Biochemist: The target is a NIPSNAP family protein from Leisingera, possibly a single domain of it: MLYDLRTYRCRPGTMRRQLDFYAEQGFDAQRRHLGEPLFYGSVETGDVNSYVHLWQYRDAADRQTRRAALYKDPDWLEYRTRGAAFGYQTEQHNTLLRPAAFWTPPHQD

The starting binder is a nanobody, numbered sequentially along its chain: EVQLVESGGGLVQAGGSLRLSCVASGIILEGRIIAWYRQPPGNERDWVATILDDVTAYADSVKGRFTVSRDNAKNTLYLQMNSLEPEDTATYYCWDEKTRIWGQGTLVTVSS

This is the structural model for those sequences.
């Protein structure tokens, strides 16, 4: 199993608008190709103008295949390019993770 | 130097057609995400259409009326606009996702 923890930073005051836009126009396309995220939420303390989301893949080849399919989805293409005009997001970062042998995800769809 | 230059705008009657061009230099458009946006007078810039290879996406307000296409040999993006309405009046821009560069825009005025 391979996990992709993604952190996106927004300009102050725009995170709620970004999440609403994503929920309406990006989420269905993304989960159609990547499956249900293990977590999706905003940062409550610390870097509070950020949100994080966690995705699960079988391995690096699976991640590459699913992400390539996502990037060619017309709904995702619309989401990305329509969103560029809003300019809410300022940075993005990801960390690829391997689970500890003792750990099992608490819930699966 | 990367440049995007729009042309083909002008005054047109409602119901008419126009074809906009966006000529790129300093980049090759093939394989890139390139989009058309428009800015109506006194309003914010709105997304119109996007192309990546043979995949296209359109704003609901223009679906069925506008067609985006690419001529790779001429390194040019096109926007064919049919059945124009007064609410299509705007300055039209092309935009390259990778460089985030905008063109200077071409004005389209649709009169009733």
């Amino acid at each position: 199993m391979l996990y992709d923890l993604r952190t996106y930073r927004c300009r102050p005051g725009t995170m709620r608008r970004q999440l609403d836009f994503y929920a309406e126009q990006g989420f269905d396309a993304q989960r159609r190709h990547l499956g249900e995220p293990l977590f999706y939420g905003s940062v409550e303390t610390g870097d509070v103008n950020s949100y994080v989301h966690l995705w699960q893949y079988r391995d690096a080849a699976d991640r590459q295949t699913r992400r390539a399919a996502l990037y060619k989805d017309p709904d995702w293409l619309e989401y990305r390019t329509r969103g560029a005009a809003f300019g809410y997001q300022t940075e993005q970062h990801n960390t690829l993770l391997r689970p500890a042998a003792f750990w099992t995800p608490p819930h699966q769809d | 130097e990367v440049q995007l230059v729009e042309s083909g705008g002008g005054l047109v009657q409602a119901g008419g057609s126009l074809r906009l061009s966006c000529v790129a230099s300093g980049i090759i458009l093939e394989g890139r995400i390139i989009a058309w946006y428009r800015q109506p007078p006194g309003n914010e810039r709105d997304w119109v259409a996007t192309i990546l290879d043979d995949v296209t996406a359109y704003a609901d307000s223009v679906k069925g009326r506008f067609t985006v296409s690419r001529d790779n040999a001429k390194n040019t993006l096109y926007l064919q606009m049919n059945s124009l309405e007064p609410e299509d009046t705007a300055t039209y821009y092309c935009w390259d996702e990778k460089t985030r560069i905008w063109g200077q825009g071409t004005l389209v005025t649709v009169s009733s």

Where do they meet?

Structural biologist: On a mostly helical stretch of the target, from Tyr71 to Ala85. The binder's Ile33, Thr50 and Leu52 gather around target Leu77, while its Tyr37, Trp47 and Thr50 hydrogen-bond to target Thr81. In CDR3, Trp95 rests on target Ala84 and Glu97 forms a salt bridge with target Arg80. These structures and all the binding effects, however plausible, are computed rather than measured.

Biochemist: What does Ala59 to Val do in the binder's CDR2?

Structural biologist: It is expected to make little difference, so the starting design remains the running best. Either side chain only grazes target Arg82. Some contacts shift elsewhere, but the added methyl groups apparently find little to cover.

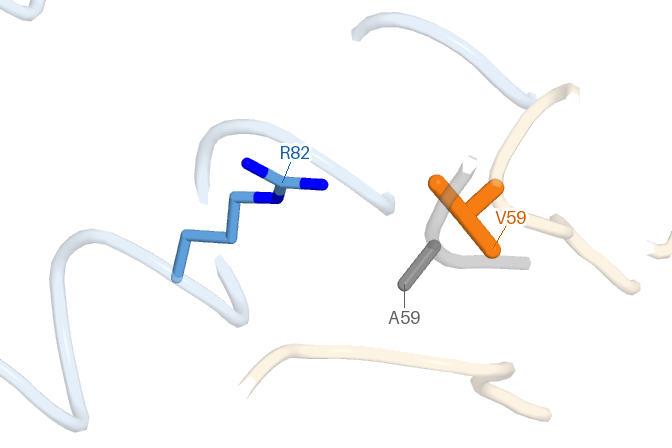
Ala59 to Val near target Arg82, with the old side chain gray, the new one orange and the target's residues blue. Only one of the repeated predictions is pictured each time, with dashes for its possible hydrogen bonds; the discussion ignores those that don't recur across predictions.

Biochemist: And Trp95 to Val, in CDR3?

Structural biologist: That is expected to hurt badly. Tryptophan lies against target Ala84, whereas the valine variant has no reliable predicted placement. A broad ring can probably cover this small methyl group from a distance that valine cannot span.

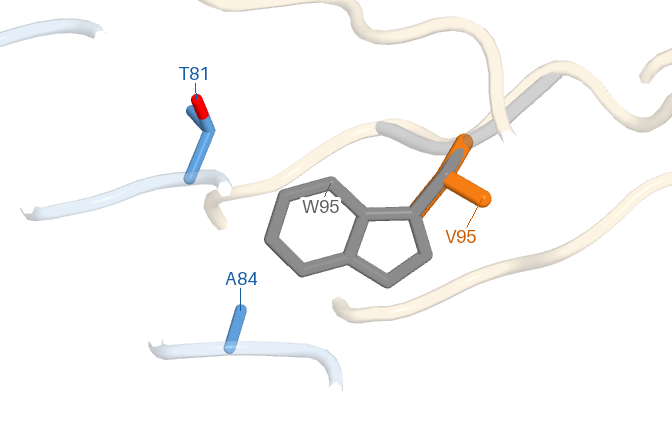
Trp95 to Val, overlaid on the earlier design's pose, with target Thr81 and Ala84.

Biochemist: What about Ala57 to Trp, in CDR2?

Structural biologist: It should hurt a great deal. Alanine sits against target Glu78, and with tryptophan it becomes uncertain how the binder docks. I infer that this position lies too close to the helix to house an indole ring.

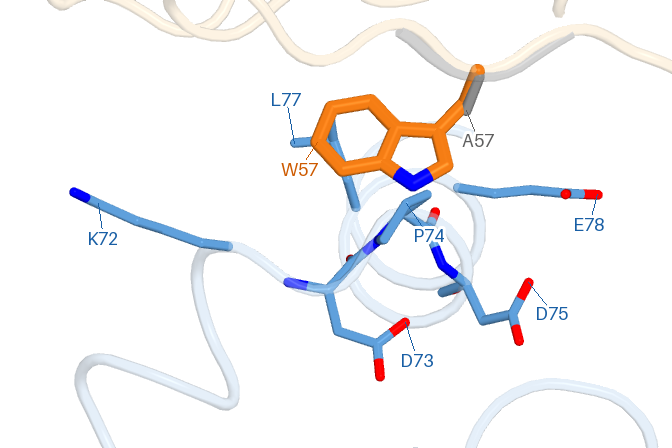
Ala57 to Trp, overlaid on the earlier pose, near target Pro74, Leu77 and Glu78.

Biochemist: Suppose Thr50 to Asp and Ala57 to Leu come together in CDR2.

Structural biologist: The pair is expected to hurt severely. Thr50 touches target Leu77 and hydrogen-bonds to target Thr81, but the variant has no dependable bound structure. Burying a carboxylate could be costly, and leucine could crowd the helix; the two effects cannot be separated here.

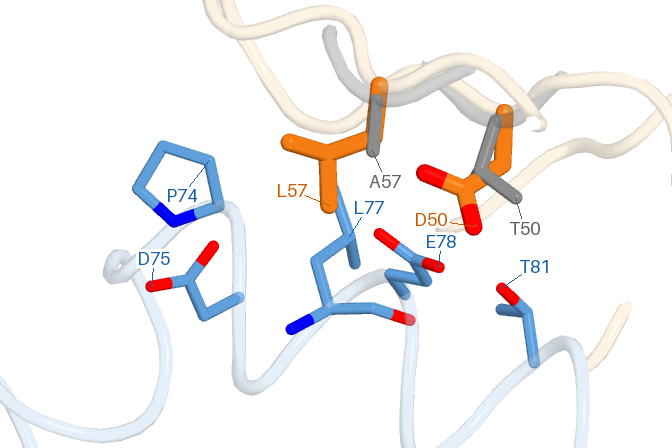
Thr50 to Asp and Ala57 to Leu, overlaid on the earlier pose, with target Leu77, Glu78 and Thr81.

Biochemist: How does Leu52 to Tyr fare, in the same loop?

Structural biologist: It is expected to help, and this variant becomes the running best. Leucine meets only target Leu77, while tyrosine also reaches target Tyr71 and Lys72. Nearby, binder Asp54 gains a salt bridge with that lysine. The longer aromatic side chain plausibly extends the covered surface while preserving the hydrophobic contact.

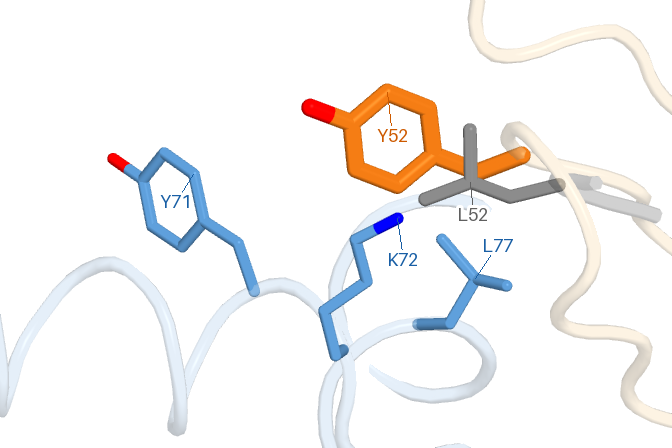
Leu52 to Tyr, with target Tyr71, Lys72 and Leu77.

Biochemist: With Tyr52 in place, what does Thr50 to Ile do?

Structural biologist: It is predicted to hurt greatly. Threonine offers target Thr81 a hydroxyl while fitting against target Leu77, and isoleucine leaves the docking unresolved. The missing hydrogen bond, the extra bulk or both may be responsible.

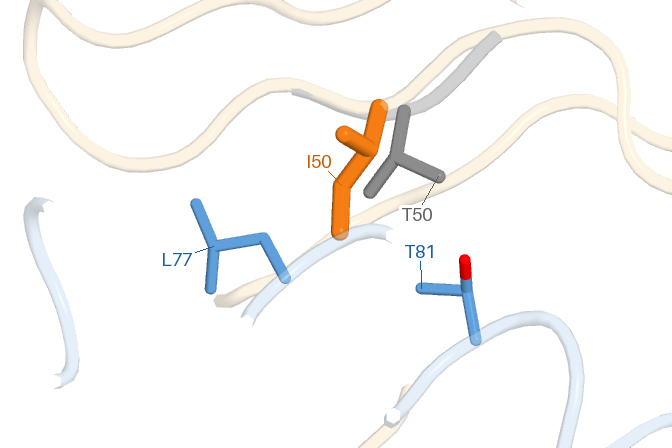
Thr50 to Ile beside target Leu77 and Thr81.

Biochemist: And Trp95 to Thr?

Structural biologist: Expect that to hurt heavily. In the running best, the ring spans target Thr81 and Ala84; with threonine, no trustworthy arrangement emerges. Valine and threonine have similar shapes but different polarity, so their shared result suggests that the loss of the large ring is what matters.

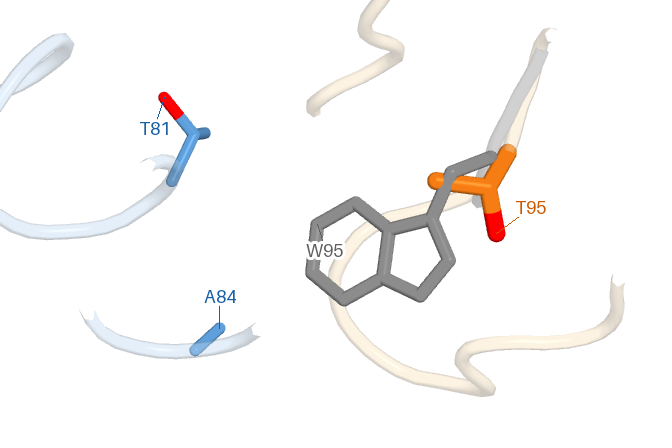
Trp95 to Thr, overlaid on the earlier pose, with target Thr81 and Ala84.

Biochemist: What of Ile33 to Val, in CDR1, with Ala57 to Gly?

Structural biologist: Together they are expected to hurt. Valine still reaches target Leu77, but glycine gives up alanine's contact with target Pro74, and the salt bridge from binder Asp54 disappears. Each substitution removes a carbon, and glycine may also loosen the backbone, so either could contribute.

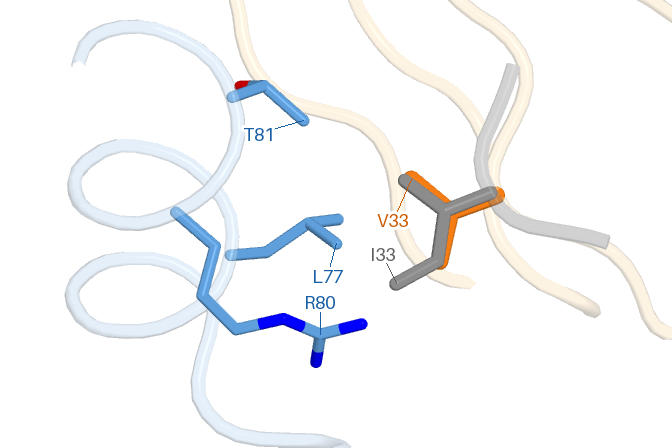
Ile33 to Val, with target Leu77, Arg80 and Thr81.

Biochemist: What happens with Val55 to Tyr, in CDR2?

Structural biologist: This substitution is expected to hurt sharply. Valine nestles among target Lys72, Pro74 and Leu77, while tyrosine keeps only the lysine. Binder Asp53 and Asp54 also lose their salt bridges to that lysine. A compact, branched side chain seems to fit where a long ring cannot.

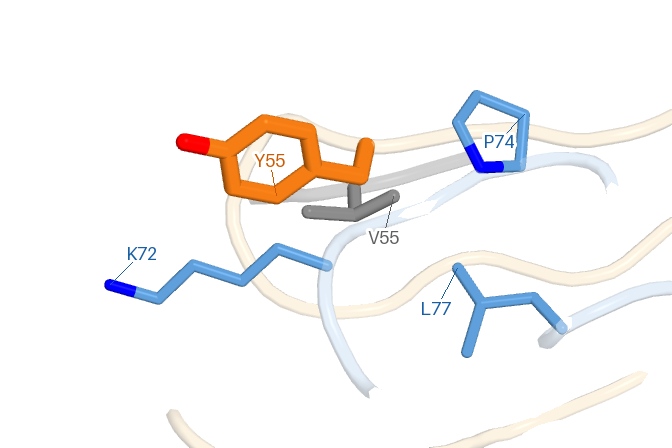
Val55 to Tyr, with target Lys72, Pro74 and Leu77.

Biochemist: How about Tyr58 to Asn in CDR2, plus Arg100 to Lys in CDR3?

Structural biologist: They are expected to help, and both join Tyr52 in the running best. Tyr58 only brushes target Glu78, and asparagine has no lasting contact. Arg100 skims target Gln89, whereas lysine settles against target Ala84, perhaps through its hydrocarbon stem. Binder Ile33 also gains target Arg80.

Neither substitution can take the credit alone. The variant advances despite losing the salt bridges to target Lys72 and binder Tyr37's hydrogen bond to the target backbone, which suggests those links are dispensable.

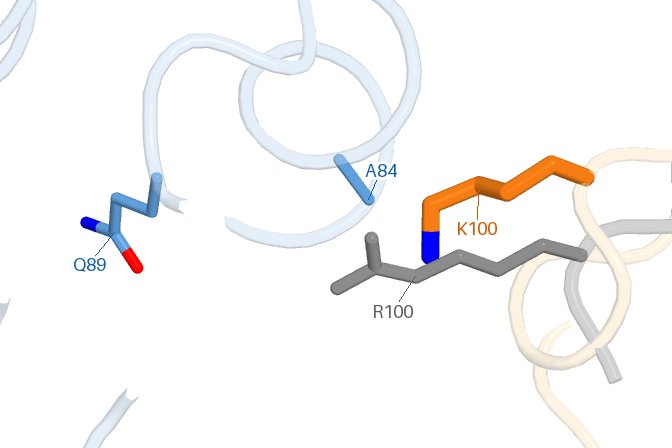
Arg100 to Lys, with target Ala84 and Gln89.

Biochemist: What does Ile51 to Leu do in that design's CDR2?

Structural biologist: It is expected to hurt. Isoleucine's marginal contact with target Leu77 vanishes. Binder Thr50 and Ala57 also part from that leucine, and binder Ile33 from target Arg80, although hydrogen bonds to target Thr81 appear elsewhere. The effect may be indirect, through the seating of the loop in this particular design.

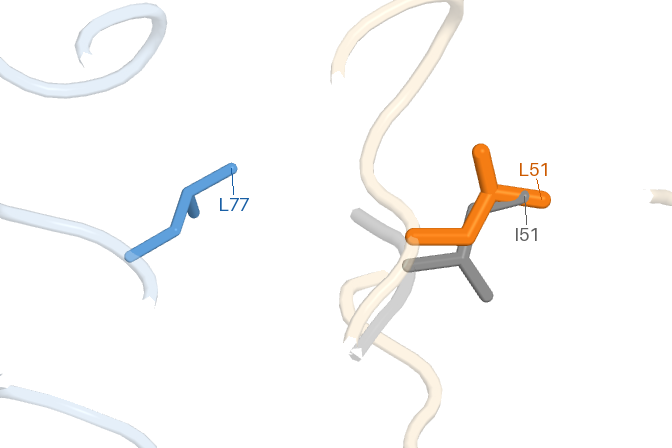
Ile51 to Leu near target Leu77.

Biochemist: And Tyr52 to Met with Thr56 to Leu, both in CDR2?

Structural biologist: The combination should hurt. Tyrosine touches target Tyr71 and Leu77, but methionine retains only the leucine, and binder Ile33 loses target Arg80. Position 56 stays at the fringe either way. Losing the ring is a plausible cause, though this variant does not isolate it.

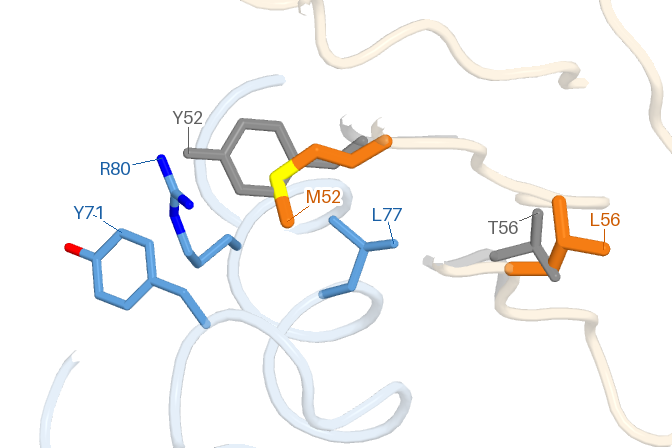
Tyr52 to Met and Thr56 to Leu, with target Tyr71, Leu77 and Arg80.

Biochemist: What comes of Ile33 to Asn with Thr56 to Ser?

Structural biologist: These are expected to hurt a lot. Asparagine hydrogen-bonds to target Thr81 but surrenders isoleucine's packing against target Leu77 and Arg80. Binder Ala57 and Lys100 lose contacts too, while serine stays as peripheral as threonine. I suspect the new polar bond cannot repay the lost hydrophobic cover, though Ser56 may contribute.

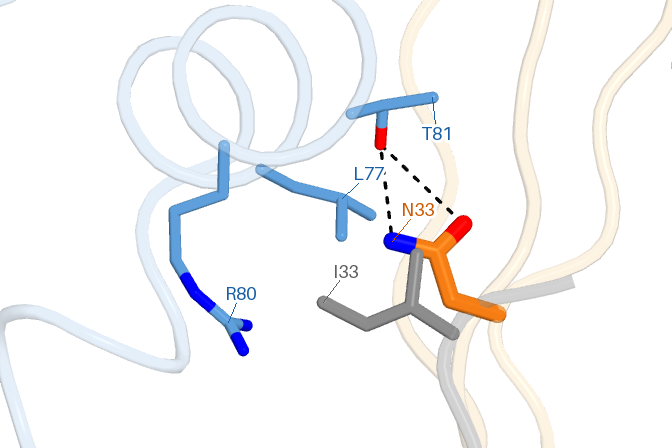
Ile33 to Asn, with target Leu77, Arg80 and Thr81.

Biochemist: And Thr50 to Ser?

Structural biologist: That is expected to help, so Ser50 is carried into the running best. Serine keeps the contacts with target Leu77 and Thr81, including the hydrogen bond, and binder Ile33 now reaches Thr81 too. Dropping the methyl while keeping the hydroxyl may let the neighbours settle closer to the helix.

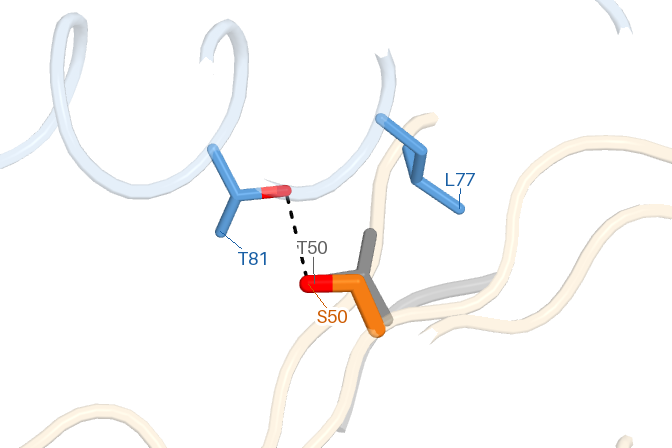
Thr50 to Ser beside target Leu77 and Thr81.

Biochemist: How does Val55 to Tyr fare on this background?

Structural biologist: Again it is expected to hurt badly. Tyrosine holds target Lys72 but lets go of target Pro74 and Leu77, even as binder Tyr37 regains its hydrogen bond. No salt bridge is lost this time, which points to valine's packing as the common factor.

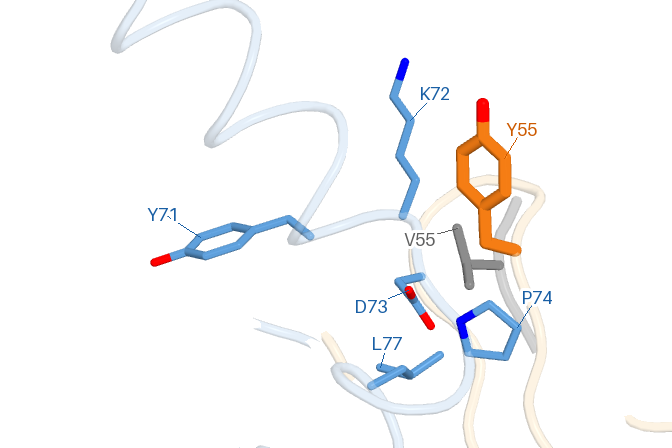
Val55 to Tyr, with target Tyr71, Lys72, Pro74 and Leu77.

Biochemist: What about Ile33 to Asp with Tyr52 to Ala?

Structural biologist: The prediction is that they hurt severely. Both original side chains lean on target Leu77, and without them the binder cannot be placed with confidence. One substitution puts a charge by a hydrophobic patch and the other removes a ring from it, so either could be damaging.

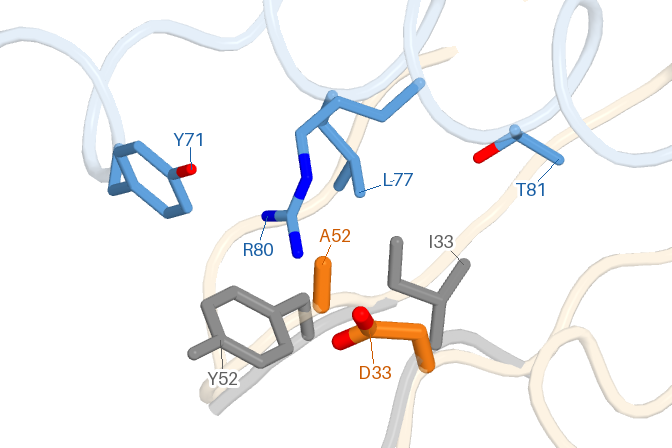
Ile33 to Asp and Tyr52 to Ala, overlaid on the earlier pose, with target Tyr71, Leu77, Arg80 and Thr81.

Biochemist: And Ile51 to Leu, now alongside Ser50?

Structural biologist: Here it is expected to be roughly neutral, and the running best keeps isoleucine. Both isomers just skim target Leu77, and the surrounding contacts hold. The earlier penalty therefore seems to depend on context, possibly on the tighter fit around Thr50.

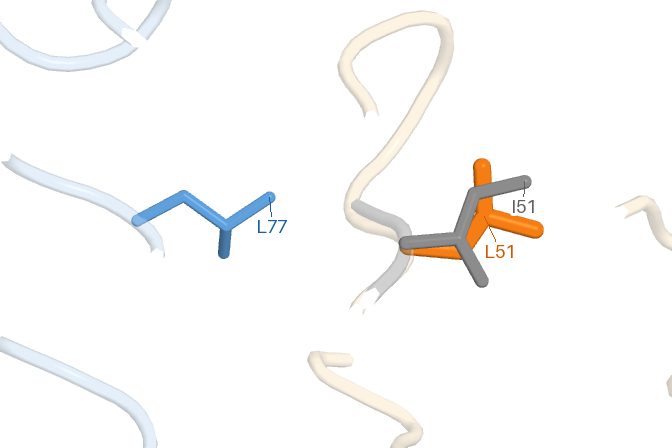
Ile51 to Leu, shown with target Leu77.

Biochemist: What do Val55 to Met and Ala57 to Phe do together?

Structural biologist: They should hurt greatly. Valine and alanine both fit against target Pro74 and Leu77, and the larger pair yields no convincing complex. Crowding would agree with the separate results for Tyr55 and Trp57, though the blame here cannot be divided.

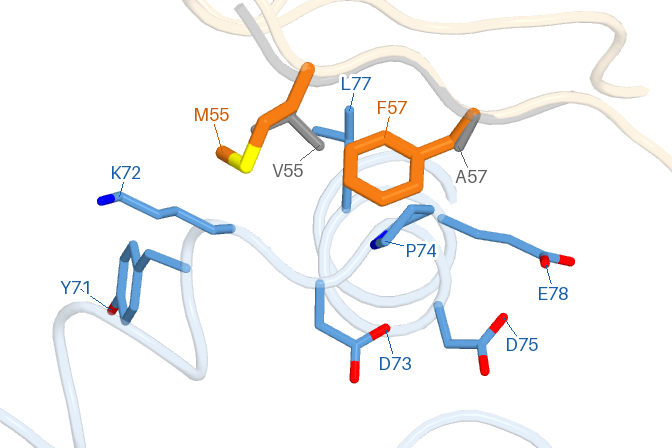
Val55 to Met and Ala57 to Phe, overlaid on the earlier pose, near target Lys72, Pro74 and Leu77.

Biochemist: And Ser50 to Asp?

Structural biologist: It is expected to hurt heavily. Serine lies against target Leu77 and hydrogen-bonds to target Thr81, whereas aspartate leaves the binding geometry in doubt. A carboxylate is larger, costly to strip of water and normally unable to donate a hydrogen bond, so it probably suits this tight spot poorly.

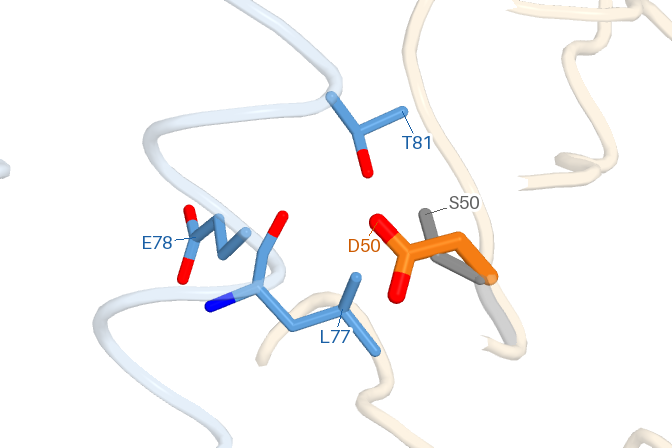
Ser50 to Asp, overlaid on the earlier pose, with target Leu77, Glu78 and Thr81.

Biochemist: Which design comes out best overall?

Structural biologist: The one carrying Thr50 to Ser, Leu52 to Tyr, Tyr58 to Asn and Arg100 to Lys: EVQLVESGGGLVQAGGSLRLSCVASGIILEGRIIAWYRQPPGNERDWVASIYDDVTANADSVKGRFTVSRDNAKNTLYLQMNSLEPEDTATYYCWDEKTKIWGQGTLVTVSS

It is predicted to be far better than the starting design, and its interface is modelled with confidence.

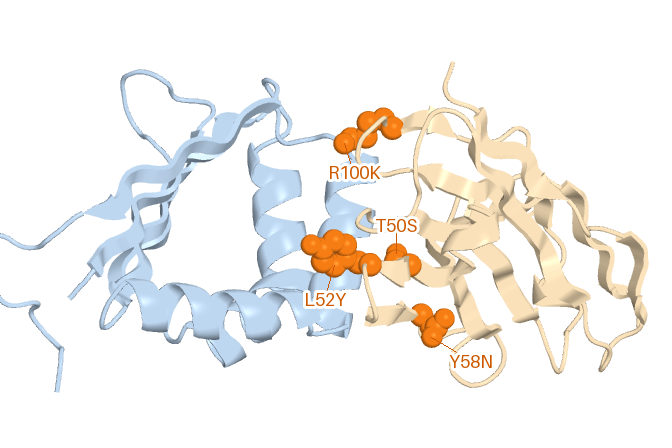
The whole final complex, with the target pale blue, the binder pale orange and the side chains that differ from the start as orange spheres.

Biochemist: So what does this target want from a binder?

Structural biologist: The predictions favor close, largely hydrophobic packing around target Leu77 and Thr81. On the binder, that means isoleucine at 33, a small neutral hydroxyl at 50, preferably serine, and tyrosine at 52. Compact Val55 and Ala57 fit against target Pro74 and Leu77, while the large ring of Trp95 covers target Thr81, Ala84 and Ala85. Lys100 beside target Ala84 is favored together with Asn58. Framework Tyr37 and Trp47 and CDR3 Glu97 complete the interface, although no variant probes them.

The predictions argue against aspartate or isoleucine at binder position 50, large rings at 55 or 57, and small replacements for Trp95. Polar residues at 33 also look unfavorable, though only paired substitutions support that. Above all, they favor keeping the snug fit along the helix over gaining an extra hydrogen bond or holding a peripheral salt bridge.